Designing a minibinder against a BetI-type repressor domain

The target is a protein from Ktedonobacteria that contains a BetI-type transcriptional repressor C-terminal domain, and the sequence used may cover just one domain. Its site is mostly helical and rich in arginine, with exposed hydrophobic side chains among the polar ones.

Target sequence: MNSSPPPLSLSITYKQAQRLTHYIQIFRRFAWENIEPTAERNAELRALQALHGRIMSKMDQHNESITLSIMPDERLAMKMMISHVLGRYQVSAATRERTLAIADLTALKSFLDGN

Starting minibinder, 94 residues: MSSLEDFLFNPADDETDEEREARGQAWAELELKAYRIRKELGGNATEEELRAAIKAAIAEEYPDPELRAKVEEMVFGGYDSEDFLDMAAIVAAQ

Predicted structure:
């Protein structure tokens, strides 16, 4: 009963995709430096690396609207990333960047939880 | 806190919101430039050629010598080097 479910389809703007690449890389560096190097950690980092590469490919197309396929293993890794990065922004100084990040990550969390 | 997290989140003294946002946007542009460099070079470039092209892209996005040196250290000296220098991942993604 482990057939792959279909990927989730996420539609975002180019600017949201750009910020998402930041959130992904922040978490990947954090996890590499601070989480024990188990097979599970490495699988999560690999999943986020694959997602990051697809985002780069979509951004290189220069469309204002980007549709991303979120694979099942990427969904779990994204939840971990959201938890870390959202927690960091919630305790940081109030900036426009913080406001956008909290909105982005909260919306993304709701999207993943609803699907 | 990771070095990239610190680089992207923590403002320098006297840095405006606009300057911090520009620093982060330069990182995103660098990642995209590096992706294009890897895609164009494919499997034909040596690691030396790839490093030189990425170093030039870093200098373009980060003209300030202090920031440039920090970015070079993050790009070439740690985990992020797998993203910037990994030609196999680009081939597999295509």
């Amino acid at each position: 009963m482990n057939s792959s479910p279909p990927p989730l389809s996420l539609s975002i703007t180019y600017k949201q995709a750009q910020r998402l690449t930041h959130y992904i890389q922040i978490f990947r560096r954090f996890a590499w430096e601070n989480i024990e190097p188990t097979a599970e950690r490495n699988a999560e980092l690999r999943a986020l690396q694959a997602l990051h590469g697809r985002i780069m490919s979509k951004m290189d197309q220069h469309n204002e609207s980007i549709t991303l396929s979120i694979m099942p293993d990427e969904r779990l890794a994204m939840k971990m990333m959201i938890s870390h990065v959202l927690g960091r922004y919630q305790v940081s100084a109030a900036t426009r960047e913080r406001t956008l990040a909290i909105a982005d990550l909260t919306a993304l969390k709701s999207f993943l939880d609803g699907n | 806190m990771s070095s990239l997290e610190d680089f992207l989140f923590n403002p320098a003294d006297d840095e405006t919101d606009e300057e911090r946002e520009a620093r982060g946007q330069a990182w995103a542009e660098l990642e995209l430039k590096a992706y294009r460099i890897r895609k164009e070079l494919g499997g034909n470039a040596t690691e030396e050629e790839l490093r030189a092209a990425i170093k030039a892209a870093i200098a373009e996005e980060y003209p300030d010598p202090e920031l440039r040196a920090k970015v070079e250290e993050m790009v070439f000296g740690g985990y992020d080097s797998e993203d910037f220098l990994d030609m196999a991942a680009i081939v597999a993604a295509q």

The binder begins with its first helix against target I26, R88 and Y89. Its long second helix runs from target R96 to M56 and D60, and a later loop and helix face target R28, R29 and W32. Every structure and outcome here is a computed prediction, and no affinity has been measured. Mutations are always in the binder, and each variant is compared with the baseline, the best design up to that point.

1. E29R with Y79L ranks far lower than the starting design. Binder Y79 hydrogen-bonds to target R28 and lies against R28, R29 and W32, while binder E29 only grazes target Q18. The variant cannot be placed reliably. Losing the tyrosine is a plausible cause, though the added positive charge may contribute.

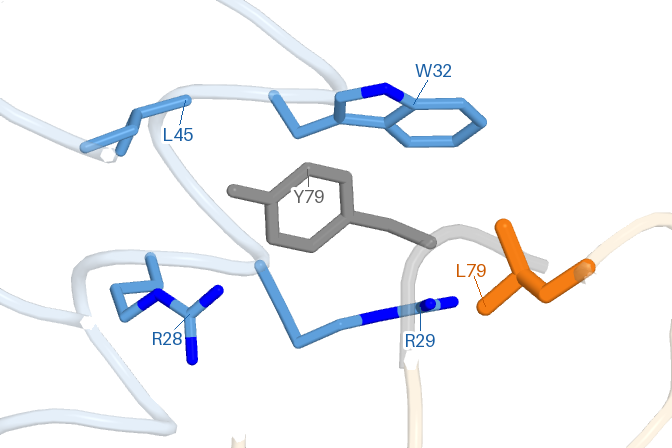
Y79L laid onto the earlier pose near target R28, R29, W32 and L45, with the old side chain gray, the new one orange and target residues blue, as in all close-ups. Here and below, any dashes link polar atoms that lie close in one sampled model; the text follows the consensus of the predictions, so the two can differ.

2. E82Q with D83A comes out ahead in the prediction and becomes the baseline. Binder D83 gives up a salt bridge to target R28 and a hydrogen bond to Q25, while the alanine holds target Q49 through its backbone. Position 82 stays marginal. The pose shifts, bringing binder D86 to target R46 and binder M87 to target Q49, which may outweigh the losses.

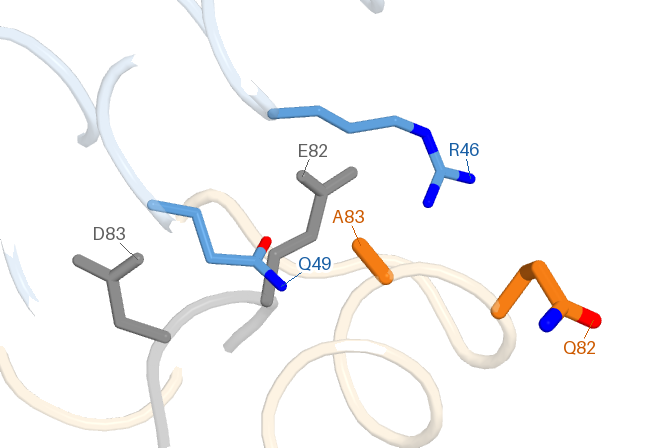
D83A and E82Q beside target R46 and Q49, with the old binder laid onto the new pose.

3. Combining A12D, G24I and A88Q raises predicted affinity, and all three are carried forward. Only I24 makes a lasting contact, resting against target E97 where glycine offered no side chain. Binder S2, S3 and M74 also pick up target R29. Isoleucine may fill a gap, but its contribution is not isolated.

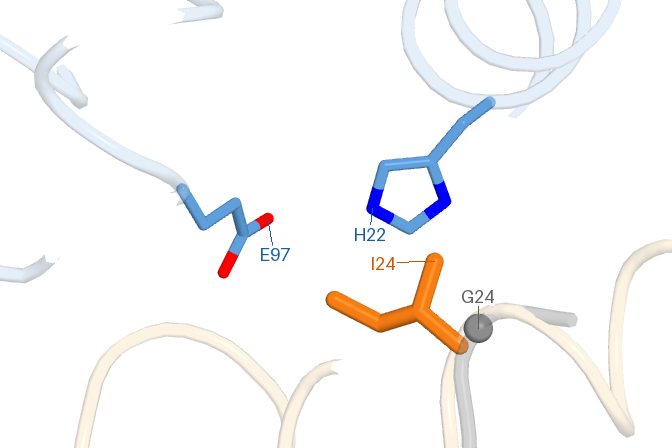
G24I with target H22 and E97.

4. D17W has a strongly negative predicted effect. The aspartate hydrogen-bonds to the backbone of target R96. Tryptophan spreads over target R96, E97 and L100, but that bond goes, as does the salt bridge from binder E21 to R96. Extra covered surface seems a poor substitute for these polar interactions.

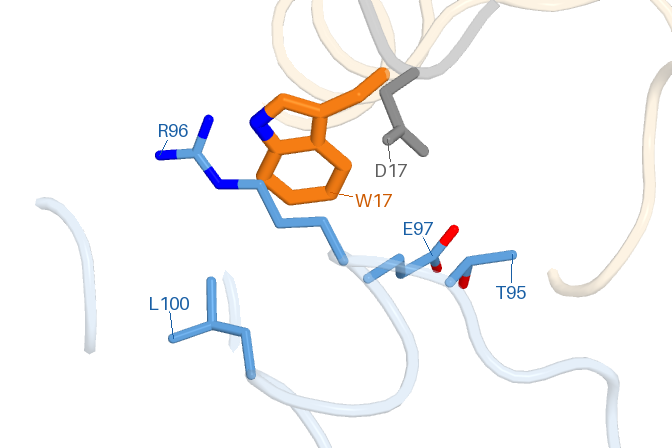
D17W with target T95, R96, E97 and L100.

5. L32F ranks below the baseline. Leucine sits against target M56 and D60, and the ring reaches M59 and H62 as well. Binder R36 loses its hydrogen bond to target H62, and binder F9 leaves target I26. The rigid ring may be awkward here despite touching more of the target.

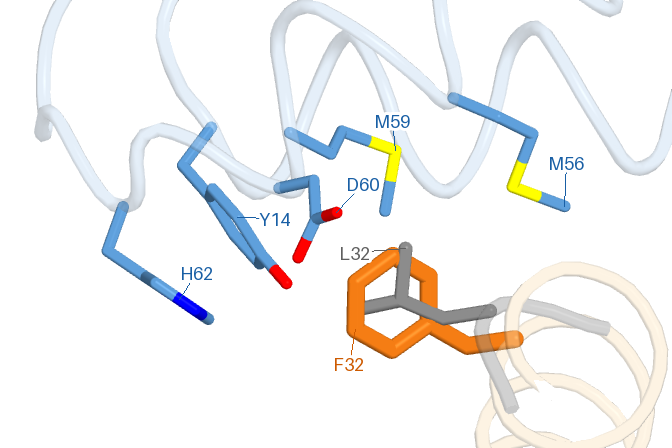
L32F among target Y14, M56, M59, D60 and H62.

6. With E18I and D80F, predicted affinity is much lower. Binder E18 loses its salt bridge to target R96, and binder D80 its contact with target W32. Neither hydrophobic replacement finds a partner, and the pose moves. Either loss could be responsible.

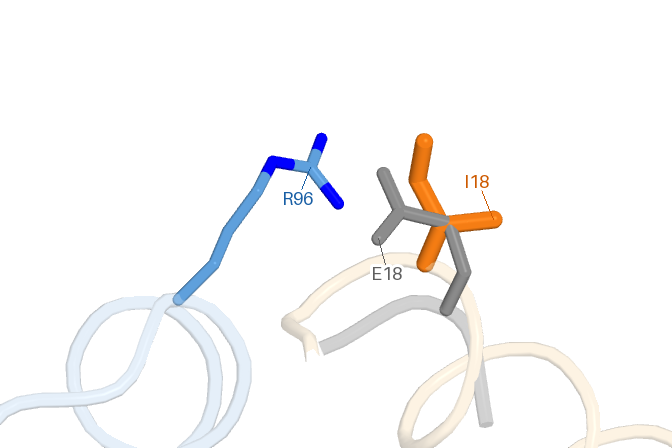
E18I beside target R96.

7. S2A with D17E falls behind in the prediction. Serine touches target R29 and F30, whereas alanine only brushes R29. Glutamate keeps the bond to the backbone of target R96 but brings its charge close to target E97, and the pose shifts. Both repulsion and a looser N-terminus are plausible costs.

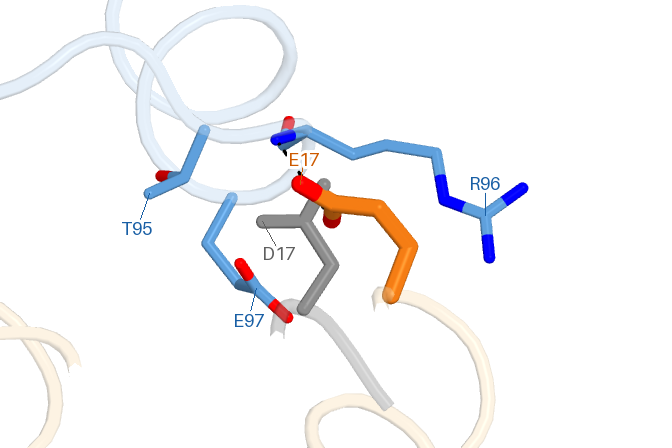
D17E with target T95, R96 and E97.

8. L32M leaves predicted affinity essentially unchanged, and leucine stays. Methionine keeps target M56 and D60 and adds M59. The bond from binder R36 to target H62 disappears here too, so that loss alone is unlikely to explain the phenylalanine result. A flexible chain probably fits more easily than a ring.

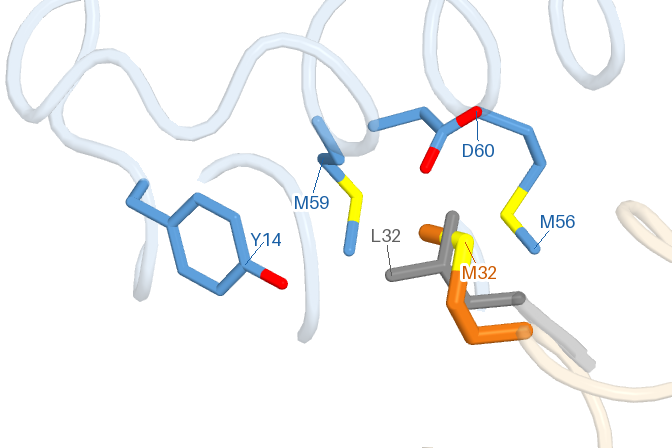
L32M among target Y14, M56, M59 and D60.

9. D17E, E21D and A83K together rank much lower. Both acids form salt bridges with target R96, but position 17 loses its backbone bond and D21 lies near the like charge of target E97. Lysine reaches target W32 as binder D80 leaves it, and binder M87 and I90 lose target Q49. With both regions disturbed, the cause remains open.

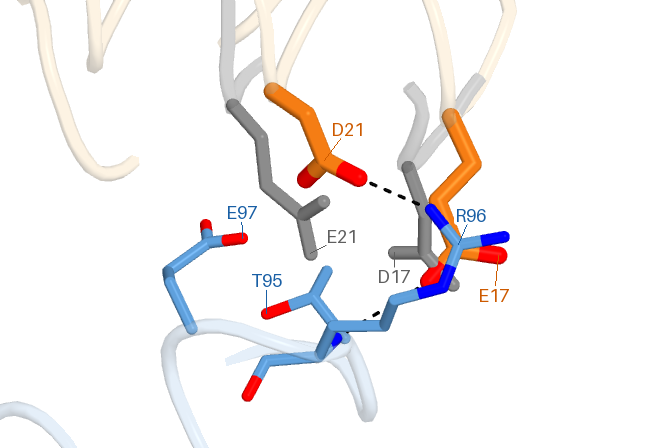
D17E and E21D with target T95, R96 and E97.

10. For E18K with Q94S, the predicted effect is large and negative. Lysine forfeits the salt bridge to target R96 and cannot pair with another positive charge. Position 94 trades contact with target G53 for a hydrogen bond to R46. Both variants lacking E18 fare badly, suggesting that the acid matters, though each carries a second mutation.

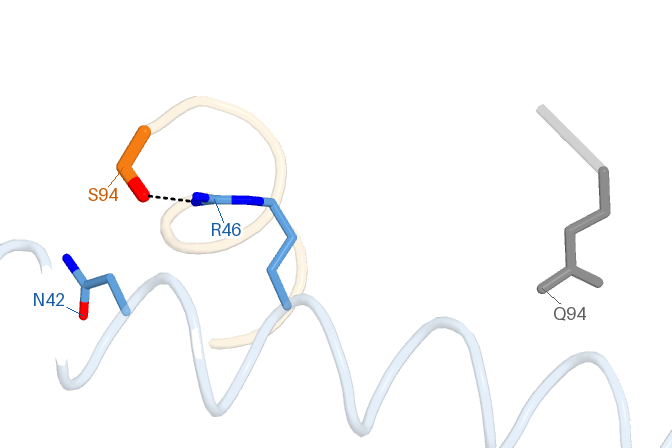
Q94S near target N42 and R46, with the old binder laid onto the new pose.

11. R36H comes out far behind in the prediction. Arginine forms a salt bridge with target D60 and a hydrogen bond to H62. The shorter, mostly neutral histidine still hydrogen-bonds to D60 but makes neither original interaction. This single mutation argues for a long, positively charged side chain here.

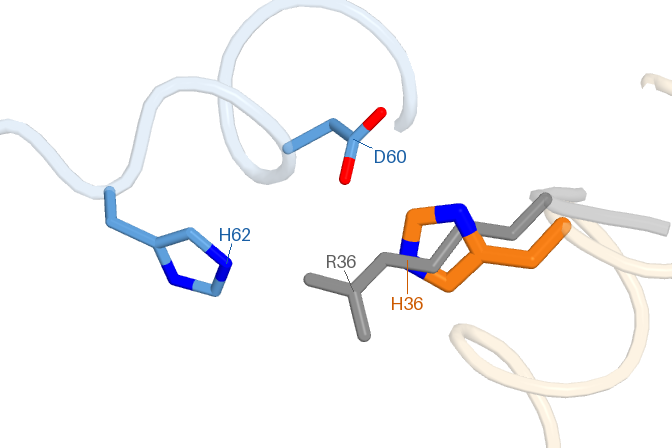
R36H with target D60 and H62.

12. F9Y, D17E and R36Y together give a much lower predicted affinity. In the baseline, binder F9 nestles among target I26, R88, Y89 and S92, D17 holds the backbone of target R96, and R36 pairs with target D60. The variant has no dependable binding arrangement. Removing R36 is a likely contributor, given the histidine result, but the other mutations cannot be cleared.

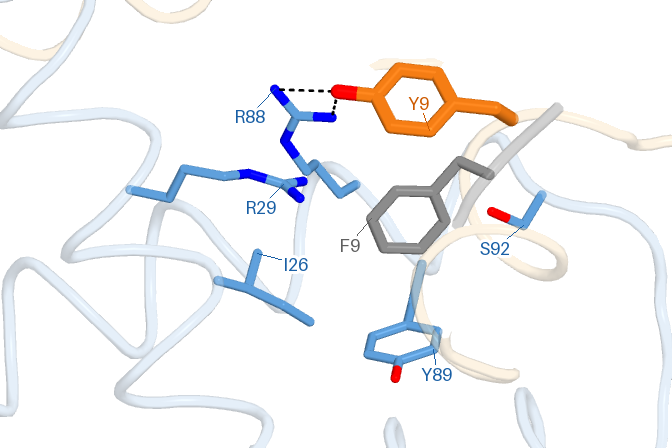
F9Y among target I26, R29, R88, Y89 and S92.

13. E21A with Y35F ranks lower. Phenylalanine preserves the tyrosine's contacts with target M56, S57 and D60, while alanine abandons the salt bridge to target R96. That points toward position 21, without proving the hydroxyl dispensable.

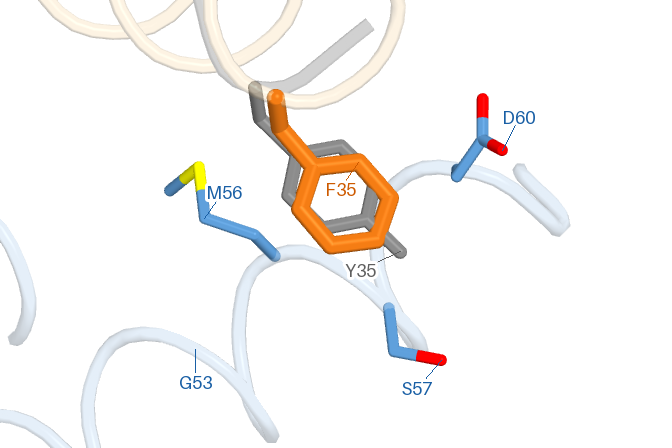
Y35F with target G53, M56, S57 and D60.

14. E31P sharply lowers predicted affinity. Glutamate hydrogen-bonds to target Q25 from the middle of the second helix, and with proline no convincing complex emerges. Proline removes that side-chain bond and may also distort the helix.

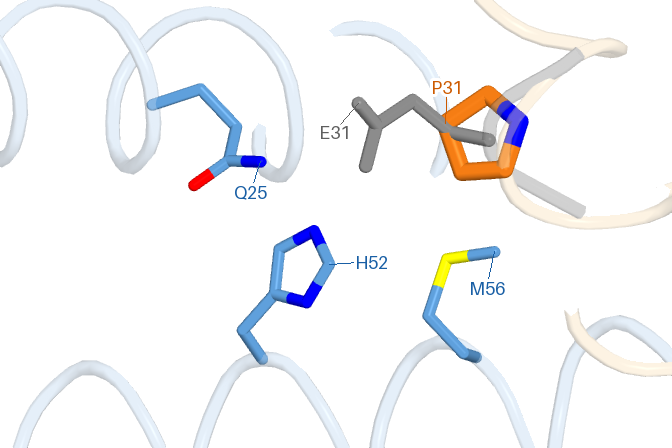
E31P near target Q25, H52 and M56.

15. E31L also lands far behind in the prediction. Again the binder's placement is uncertain. Leucine is comfortable in helices, so backbone distortion is unlikely to explain both results. The shared loss is the carboxylate and its hydrogen bond to target Q25.

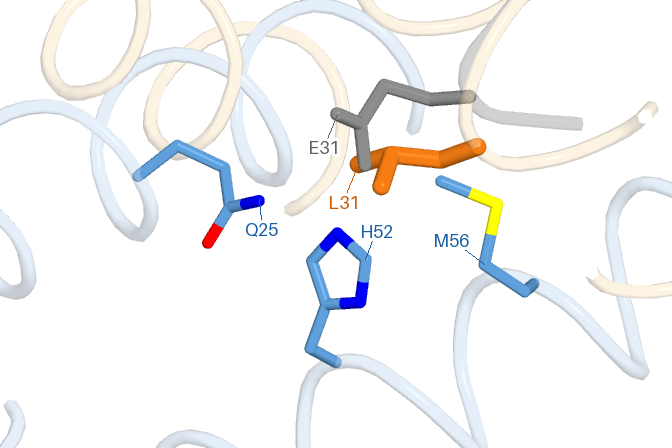
E31L laid onto the earlier pose near target Q25, H52 and M56.

16. The predicted effect of A28N with D80I is strongly negative. Asparagine keeps alanine's contact with target Q18 and adds a hydrogen bond to H22, but isoleucine loses target W32 and the pose shifts. This is the second hydrophobic replacement of D80 to lose that contact, although crowding at position 28 could also matter.

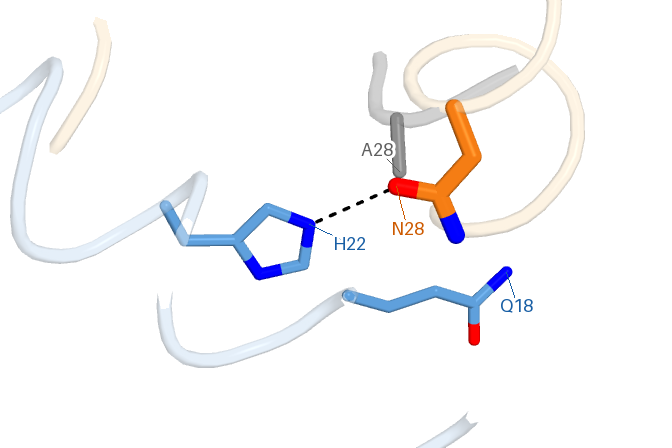
A28N with target Q18 and H22.

17. Y35H with D86Q ranks well below the baseline. Histidine stays against target M56 and S57, gaining a hydrogen bond to S57 but losing D60. Position 86 is peripheral before and after, and the binder's N-terminal serines release target R29. These modest changes do not clearly explain so large a drop.

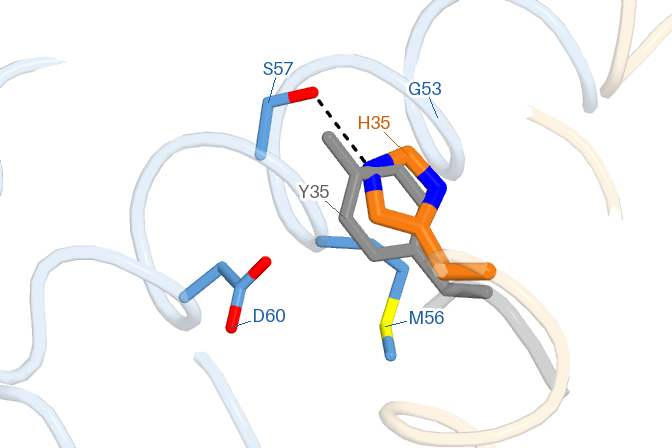
Y35H with target G53, M56, S57 and D60.

18. F9L gives a higher predicted affinity and becomes the baseline. Leucine retains target R88, Y89 and S92 but lets go of I26. Binder E5 gains a salt bridge to target R88 and binder W27 meets target H22, while the first three binder residues lose contacts. The smaller side chain may let the helices seat better. The E5 bridge also appears in lower-ranking variants, so it is not a sufficient explanation.

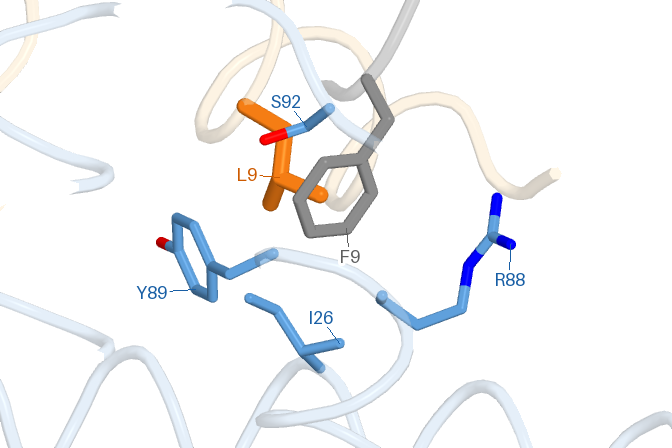
F9L among target I26, R88, Y89 and S92.

19. E21H with Y79K comes out far behind in the prediction. Histidine removes a like charge near target E97 but also the salt bridge to R96, and lysine loses the tyrosine's contact with target W32. Neither new side chain engages the target. The pose shifts, and binder M74 and D80 lose their contacts too.

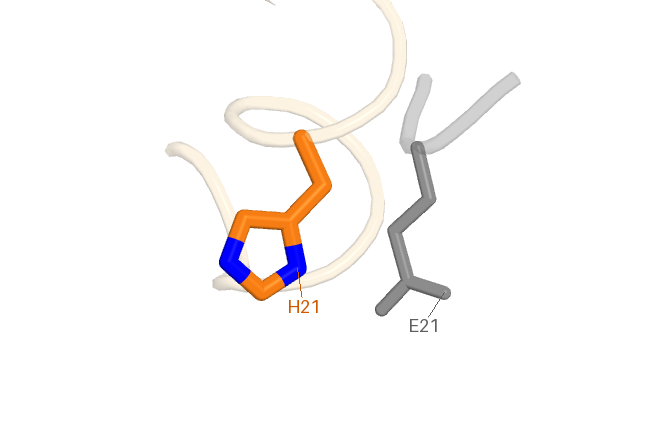
E21H with the old binder laid onto the new pose and no target residue close enough to draw.

The best design overall is variant 18, which carries F9L, A12D, G24I, E82Q, D83A and A88Q. It ranks far higher than the start, and its interface is predicted with confidence.

Final sequence: MSSLEDFLLNPDDDETDEEREARIQAWAELELKAYRIRKELGGNATEEELRAAIKAAIAEEYPDPELRAKVEEMVFGGYDSQAFLDMQAIVAAQ

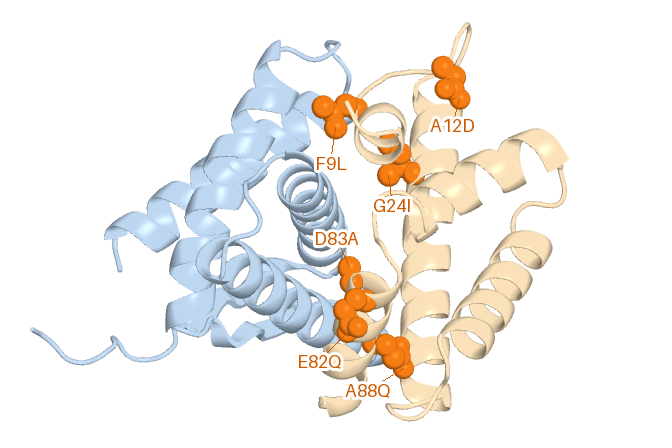
The final complex, with the target pale blue, the binder pale orange and side chains that differ from the start as orange spheres.

The predictions favor a binder whose long helix offers well-matched polar partners to this target. Single mutations support a carboxylate at binder position 31 for target Q25, arginine at 36 for target D60, and aspartate over tryptophan at 17 beside target R96. Combined mutations suggest, less firmly, keeping glutamates at 18 and 21 near R96.

Hydrophobic contacts appear to work best at moderate size: leucine at binder position 9 against target R88, Y89 and S92, and leucine or methionine at 32 against target M56. The favored design also places I24 by target E97, Y35 over target M56 and S57, Y79, D80 and A83 around target W32, and M87 and I90 against target Q49, though none of these is tested alone.

The predictions discourage phenylalanine at binder positions 9 and 32, proline or leucine at 31, and hydrophobic replacements for the acids near target R96 and W32. Additional contacts do not reliably help, and what counts seems to be how well each side chain fits while the rest of the interface stays seated.